# Designing a minibinder for sigma-24

The target, bacterial RNA polymerase subunit sigma-24, offers a helical surface where aromatic and aliphatic side chains lie beside charged and polar ones. A binder must cover the oily groups without leaving the polar ones buried and unpaired. Here a 67-residue minibinder is mutated step by step, and each variant is compared with the baseline, the best design so far. All structures and binding effects are computed, and none has been tested experimentally.

Target sequence: MDLEEGLVERAKRDAAAFGELYDRYVDRIYNYFYHRTGNHHDAEDLTAHTFYKALAHIASYTDRGVPFSAWLYRIAHNLVANWHRDQSRRQTTILDDGTPAGGKTAPDHLTSQREEQQVLNEAIRRLPPDRQQLLILKFTDEMSNAEIGKLMGRTEGAIKSLYHRTLLALREDLAKRGFIDNGQNRNR

Starting binder: MPILDPEARRQFERLLEEARREAERNGGEFSPAAVAALFDFLRQNYKGASTGEALLALKEAIERYRR

Predicted starting complex, target first:
């Protein structure tokens, strides 16, 4: 018996049970949005909106073939897609709020794992949206390829292939920018 | 249902009305920023209320204001 499944069913009618789901997932959803937007305020706003929509729609959720986490990430994915479209329409203001204004273009002292984490996060944000989602779900939430396939509407094999190509693209991006070795490094 | 004191309730209703007017200019949908601000207000002013109670109050308030 899945203890989370029982919690989700109670949360359909019990606000305290839904609050437990919120506590369980809020940091993961926030991190998903932070990786997708690069902005603390947008990540906080999108996180709150995700749980508002989840509460509004949880009565229609069923656990057949789609775990609650995958269902919740579908809501989050739709909201961040809307956020990206809104950013595109208001492009003249994008520099005010979410983008590091080039202040992190190079590590001026490489003494912190946070600097390396930021380099990785920026590389991930340069990937196509589907690849960003795949990496976040794979590493932050430890989802299997089969689970990611159900969420993204693809077969497990398609996800496995996409994951492999995504890792290669990420490695090439980081190597091109000098953050890792790329095999013979440097040959020219 | 948790009870806001009367001043907090009036402040919440002002925030909700501002969010509603913004939503009308944007096709009737509350923005993520508006939802977050309303939620944060409820969490801060419902001392002792659970997060789920604050979310439920938010959902009911927004649904009542749908126009």
């Amino acid at each position: 018996m899945d203890l989370e499944e029982g919690l989700v069913e109670r949360a359909k009618r019990d606000a305290a049970a839904f609050g437990e789901l919120y506590d369980r997932y809020v940091d993961r959803i926030y991190n998903y949005f932070y990786h997708r937007t690069g902005n603390h305020h947008d990540a906080e706003d999108l996180t709150a909106h995700t749980f508002y929509k989840a509460l509004a729609h949880i009565a229609s959720y069923t656990d057949r073939g789609v775990p609650f986490s995958a269902w919740l990430y579908r809501i989050a994915h739709n909201l961040v897609a809307n956020w990206h479209r809104d950013q595109s329409r208001r492009q003249t203001t994008i520099l005010d709020d979410g983008t590091p204004a080039g202040g992190k273009t190079a590590p001026d002292h490489l003494t912190s794992q946070r600097e390396e984490q930021q380099v990785l996060n920026e590389a991930i944000r340069r990937l196509p949206p589907d690849r960003q989602q795949l990496l976040i779900l794979k590493f932050t939430d430890e989802m299997s390829n089969a689970e990611i396939g159900k969420l993204m509407g693809r077969t497990e094999g398609a996800i496995k292939s996409l994951y492999h190509r995504t890792l290669l693209a990420l490695r090439e991006d980081l190597a091109k920018r000098g953050f890792i070795d790329n095999g013979q490094n440097r040959n020219r | 249902m948790p009870i806001l004191d009367p001043e907090a309730r009036r402040q919440f209703e002002r925030l909700l009305e501002e969010a509603r007017r913004e939503a009308e200019r944007n096709g009737g949908e509350f923005s993520p920023a508006a939802v977050a601000a309303l939620f944060d207000f409820l969490r801060q002013n419902y001392k002792g209320a659970s997060t789920g109670e604050a979310l439920l109050a938010l959902k009911e308030a927004i649904e009542r204001y749908r126009r």

## 1. V35I

Problem: Binder V35, in helix 2, rests against target H49 and Y52. Would V35I change predicted binding relative to the baseline?

Solution: No, essentially not, so the baseline stands. I35 meets the same residues, suggesting room for an extra methyl group but little reward for it.

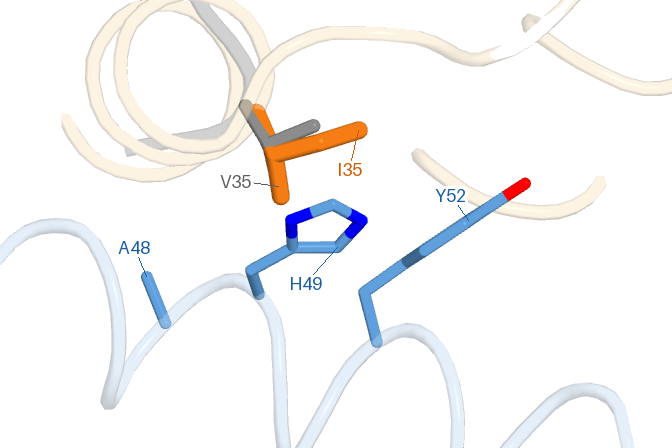
V35I near target A48, H49 and Y52, with the old side chain gray, the new one orange and target residues blue. In every panel, a dashed line is a polar contact in that particular model; the text counts only contacts that most of the models share.

## 2. V35Y and S50M

Problem: Binder V35 contacts target H49 and Y52, while loop residue S50 grazes target A16. Is the V35Y/S50M variant expected to keep, gain or lose binding?

Solution: It is likely to lose binding and is dropped. The model cannot place it reliably. Tyrosine may be too bulky here, but methionine could also be responsible.

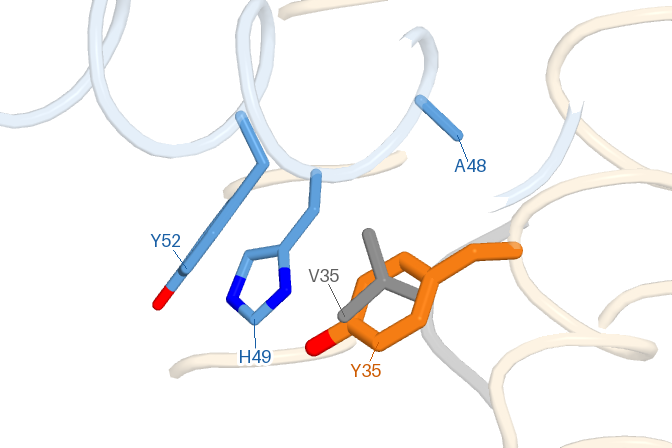
V35Y near target A48, H49 and Y52.

## 3. G52M and L55E

Problem: In helix 3, binder G52 brushes target A15 and G19, and binder L55 lies against target F18 and F51. Is G52M/L55E a predicted improvement over the baseline?

Solution: No, it is a large step backward, with no dependable binding geometry. Methionine may crowd a close approach, and glutamate would put charge against aromatic rings. This step cannot separate the two effects.

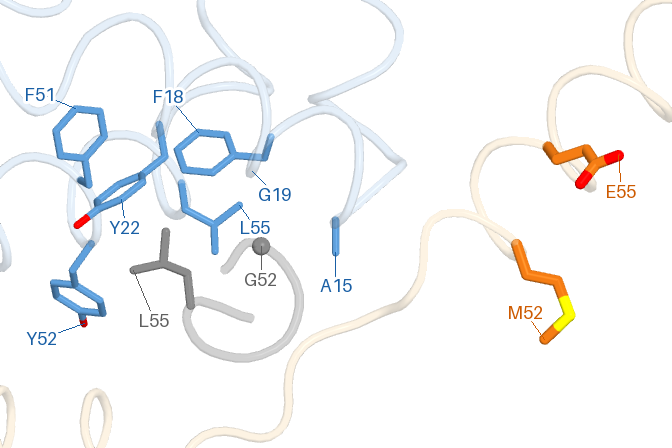
G52M and L55E laid onto the earlier pose, near target A15, F18, G19 and F51.

## 4. P32H and E53I

Problem: Binder P32, in helix 2, sits against target D45, L46 and H49; binder E53, in helix 3, skims target A15. Would P32H with E53I alter predicted binding?

Solution: Yes, it is predicted to be much weaker, and the binder's placement becomes uncertain. Histidine may not fit the proline's space, though losing the glutamate could matter too.

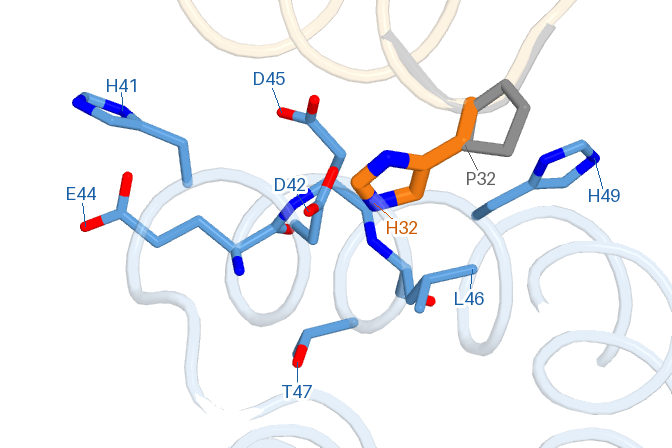
P32H laid onto the earlier pose, near target D45, L46 and H49.

## 5. A33E

Problem: Binder A33, in helix 2, has only slight contact with target D45. Should we expect A33E to keep, gain or lose binding?

Solution: It is likely to keep it, and the baseline stays. E33 forms a salt bridge with target R90 but also approaches the acidic D42 and D45. Attraction and repulsion may cancel.

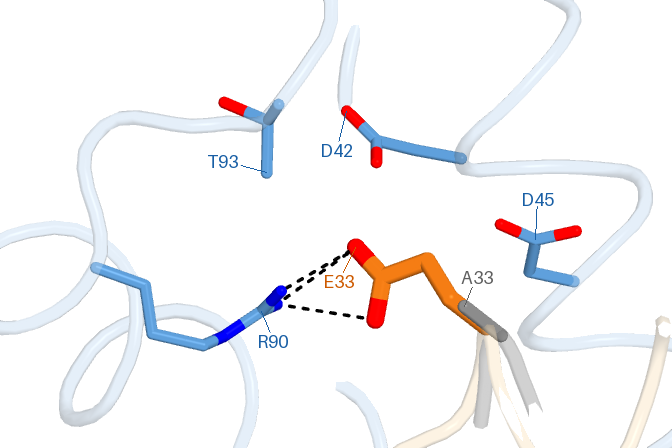
A33E near target D42, D45 and R90.

## 6. L58W

Problem: Binder L58, in helix 3, leans on target Y52. Does L58W improve on the baseline's predicted binding?

Solution: No, it is a step backward. W58 still meets target Y52, and binder R66 gains a hydrogen bond to that tyrosine, but binder L55 loses target F51. The large indole may nudge the helix out of its seat.

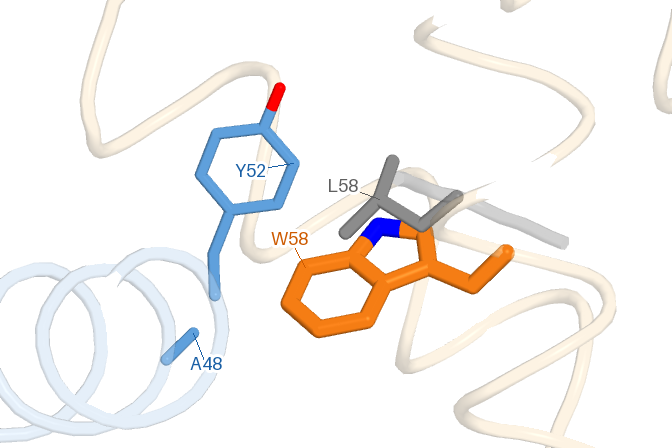
L58W near target A48 and Y52.

## 7. E53N

Problem: Binder E53 lies just within reach of target A15. Would E53N be predicted to bind any differently from the baseline?

Solution: Yes, more weakly. N53 makes the same marginal contact, so the contacts do not explain the loss. Asparagine's poorer helix propensity or the missing charge might contribute.

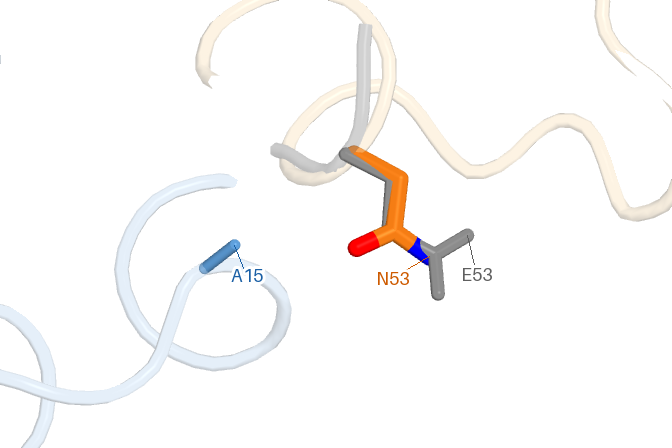
E53N beside target A15.

## 8. G52F

Problem: Binder G52 passes close to target A15 and G19. Is G52F expected to keep, gain or lose binding?

Solution: It is likely to lose a great deal, and no reliable complex emerges. Glycine probably lets the helices approach more closely than a large side chain permits, which also fits the G52M variant in step 3.

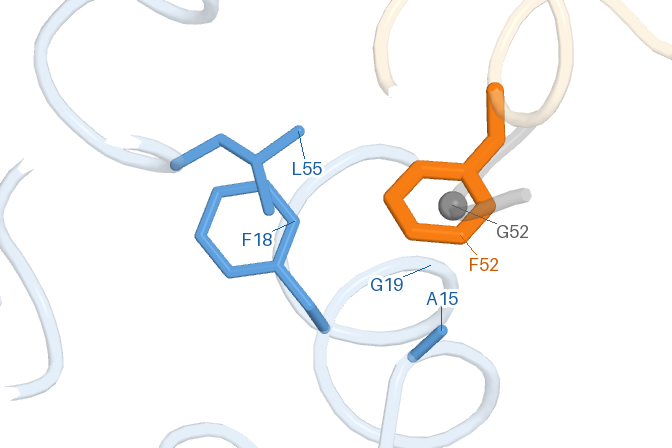
G52F near target A15, F18, G19 and L55.

## 9. A36I and K59R

Problem: Binder A36, in helix 2, abuts target D45; binder K59, in helix 3, lies along target Y52, L55 and A56. Is A36I/K59R a predicted improvement?

Solution: No, it is a major setback, with no well-defined docking position. Isoleucine may crowd the aspartate, or arginine's broad tip may fit poorly. Neither is tested alone.

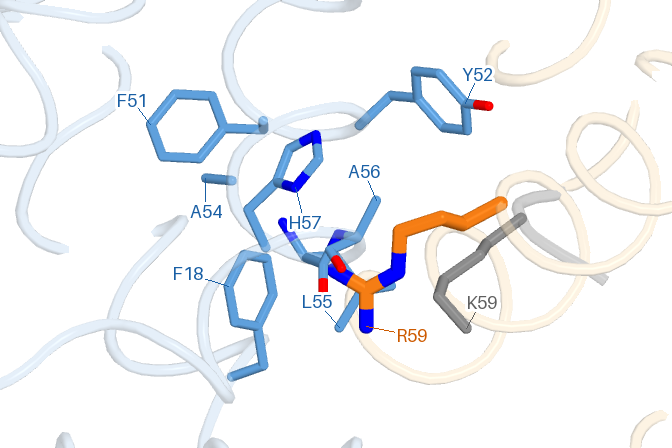
K59R laid onto the earlier pose, near target Y52, L55 and A56.

## 10. V35I and F39L

Problem: In helix 2, binder V35 contacts target H49 and Y52, and binder F39 contacts target Y22. Would V35I with F39L change predicted binding?

Solution: Yes, it is predicted to be stronger, and both mutations enter the baseline. I35 keeps valine's partners, L39 leaves Y22 and only grazes target A48, and binder L55 gains target Y52. A smaller residue at 39 may let the helices settle better. V35I alone is neutral, but F39L is never isolated, so credit goes to the pair.

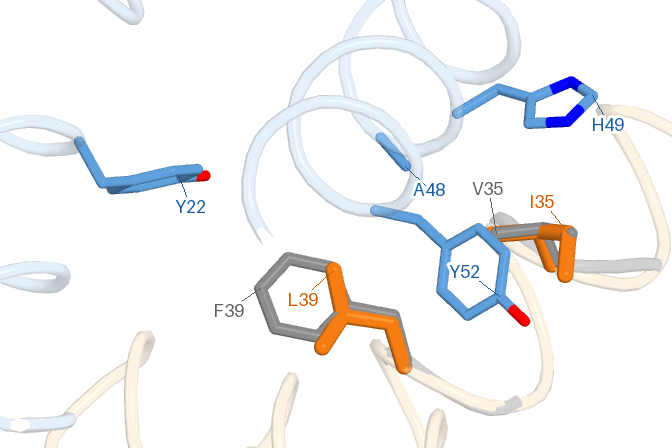
V35I and F39L near target Y22, A48, H49 and Y52.

## 11. R9E

Problem: Binder R9, in helix 1, has no lasting contact with the target. Is R9E expected to keep, gain or lose binding?

Solution: It is likely to keep it, leaving the baseline unchanged. E9 also stays clear of the target, which probably explains why reversing the charge matters so little.

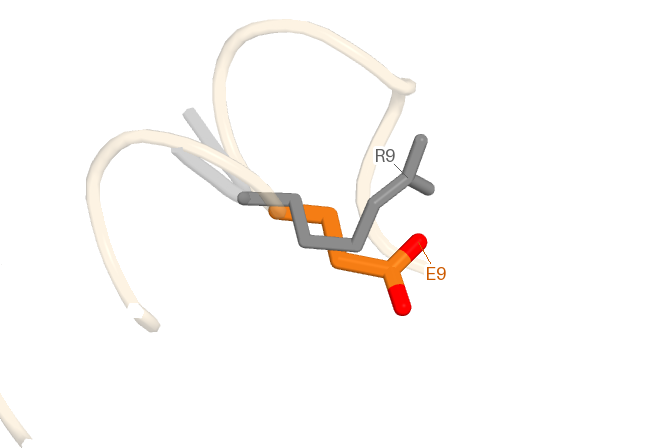
R9E, with no target residue close enough to draw.

## 12. P32S

Problem: Binder P32 still nestles against target D45, L46 and H49. Is P32S a predicted improvement over the baseline?

Solution: Yes, a large one, and it joins the baseline. S32 retains those contacts and adds a hydrogen bond to target H49. Serine seems to supply a polar partner while staying small enough to fit, as the histidine in step 4 may not.

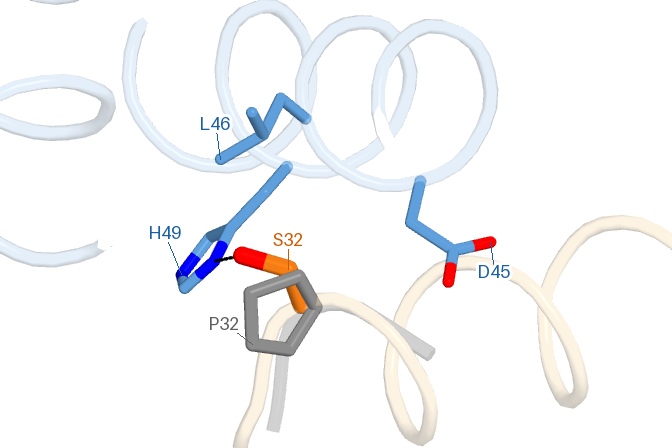
P32S near target D45, L46 and H49.

## 13. R43W

Problem: Binder R43, in helix 2, lightly touches target Y22. Would R43W leave predicted binding any different?

Solution: Yes, far weaker. The binder adopts a different pose, with W43 against target Q117 and N121. An exposed indole may favor another surface at the expense of the original fit.

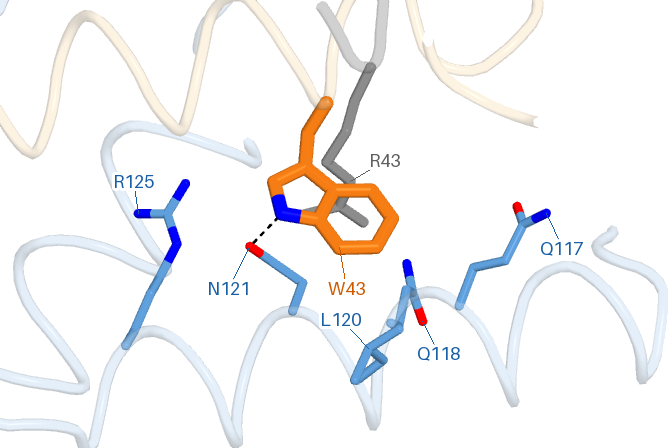
R43W near target Q117 and N121, with the old binder laid onto the new pose.

## 14. A33S and R66E

Problem: Binder A33 skims target D45, and binder R66, in helix 3, has no regular target partner. Should we expect A33S/R66E to keep, gain or lose binding?

Solution: It is likely to keep it, so neither mutation is adopted. S33 just reaches D45 and E66 remains unengaged. Both positions appear peripheral.

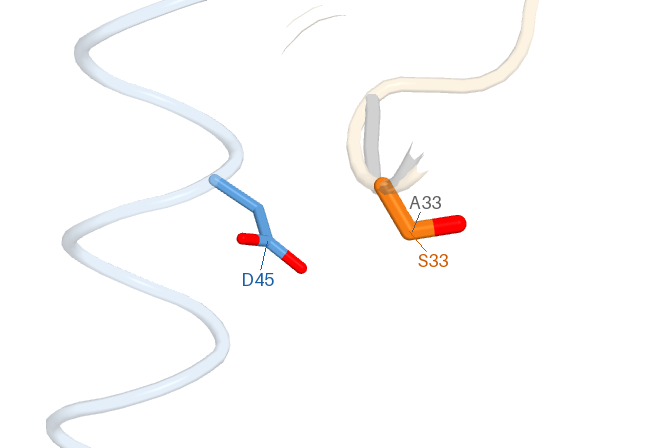
A33S beside target D45.

## 15. L55W and K59Y

Problem: Binder L55 now contacts target F18, F51 and Y52, and binder K59 contacts target L55 and A56. Is L55W/K59Y a predicted improvement?

Solution: No, it is a step backward. W55 adds target Y22 and A48, Y59 adds target Y52, and binder I35 reaches A48, but binder L58 loses Y52. The rings may disturb the existing packing, though neither can be singled out.

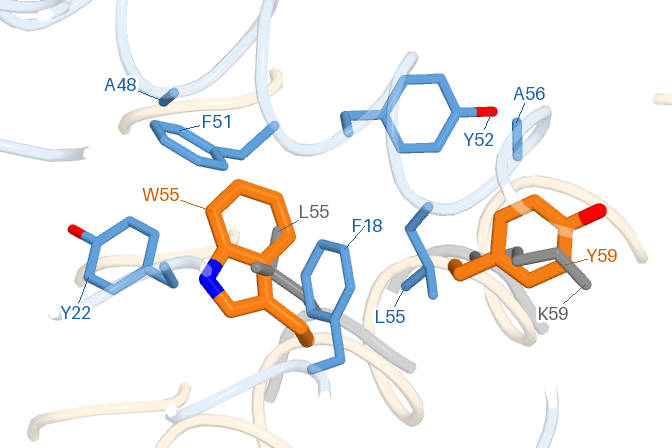
L55W and K59Y near target F18, Y22, A48, F51, Y52, L55 and A56.

## 16. A36L

Problem: Binder A36 sits against target D45. Would A36L be predicted to bind differently from the baseline?

Solution: Yes, much more weakly. L36 spreads over target E44, D45 and A48, and binder I35 picks up A48. Leucine probably crowds the site and screens its carboxylates from water, as isoleucine may in step 9.

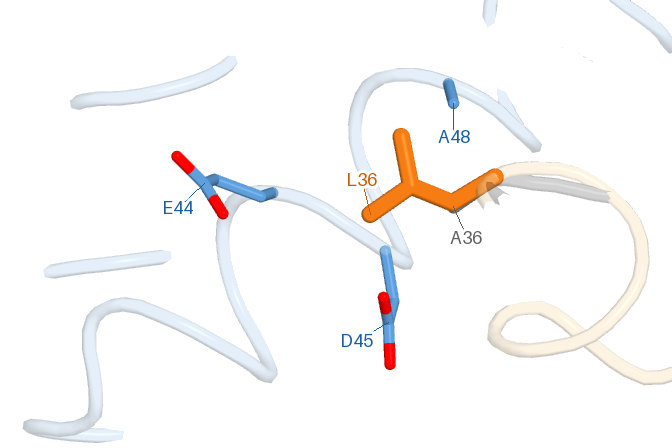
A36L near target E44, D45 and A48.

## The resulting design

The best design, from step 12, carries P32S, V35I and F39L. It is predicted to bind far better than the starting binder, with a confidently modelled interface.

Final binder: MPILDPEARRQFERLLEEARREAERNGGEFSSAAIAALLDFLRQNYKGASTGEALLALKEAIERYRR

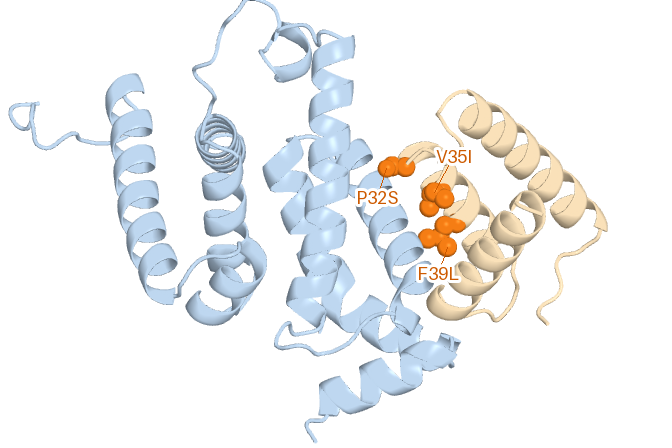
The whole final complex, with the target pale blue, the binder pale orange and the side chains that differ from the start as orange spheres.

## What this target wants

The predictions favor medium-sized aliphatic side chains over the target's aromatic patch. Binder I35, L55, L58 and I62 surround target Y52, with L55 also covering F18 and F51. Binder T51 meets target Y22, L56 meets A15, and K59 lies along target L55 and A56. Leucine at binder position 39 is favored alongside I35.

Near target D45 and H49, the predictions favor small residues: serine at binder position 32 for its hydrogen bond, and alanine at 36. They also favor keeping binder G52 and E53, while positions 9, 33 and 66 tolerate the changes tried.

Avoid bulk at binder positions 36 and 52, tryptophan at 43 or 58, and probably charge or a large ring at 55. On this surface, extra contacts do not by themselves mean stronger predicted binding.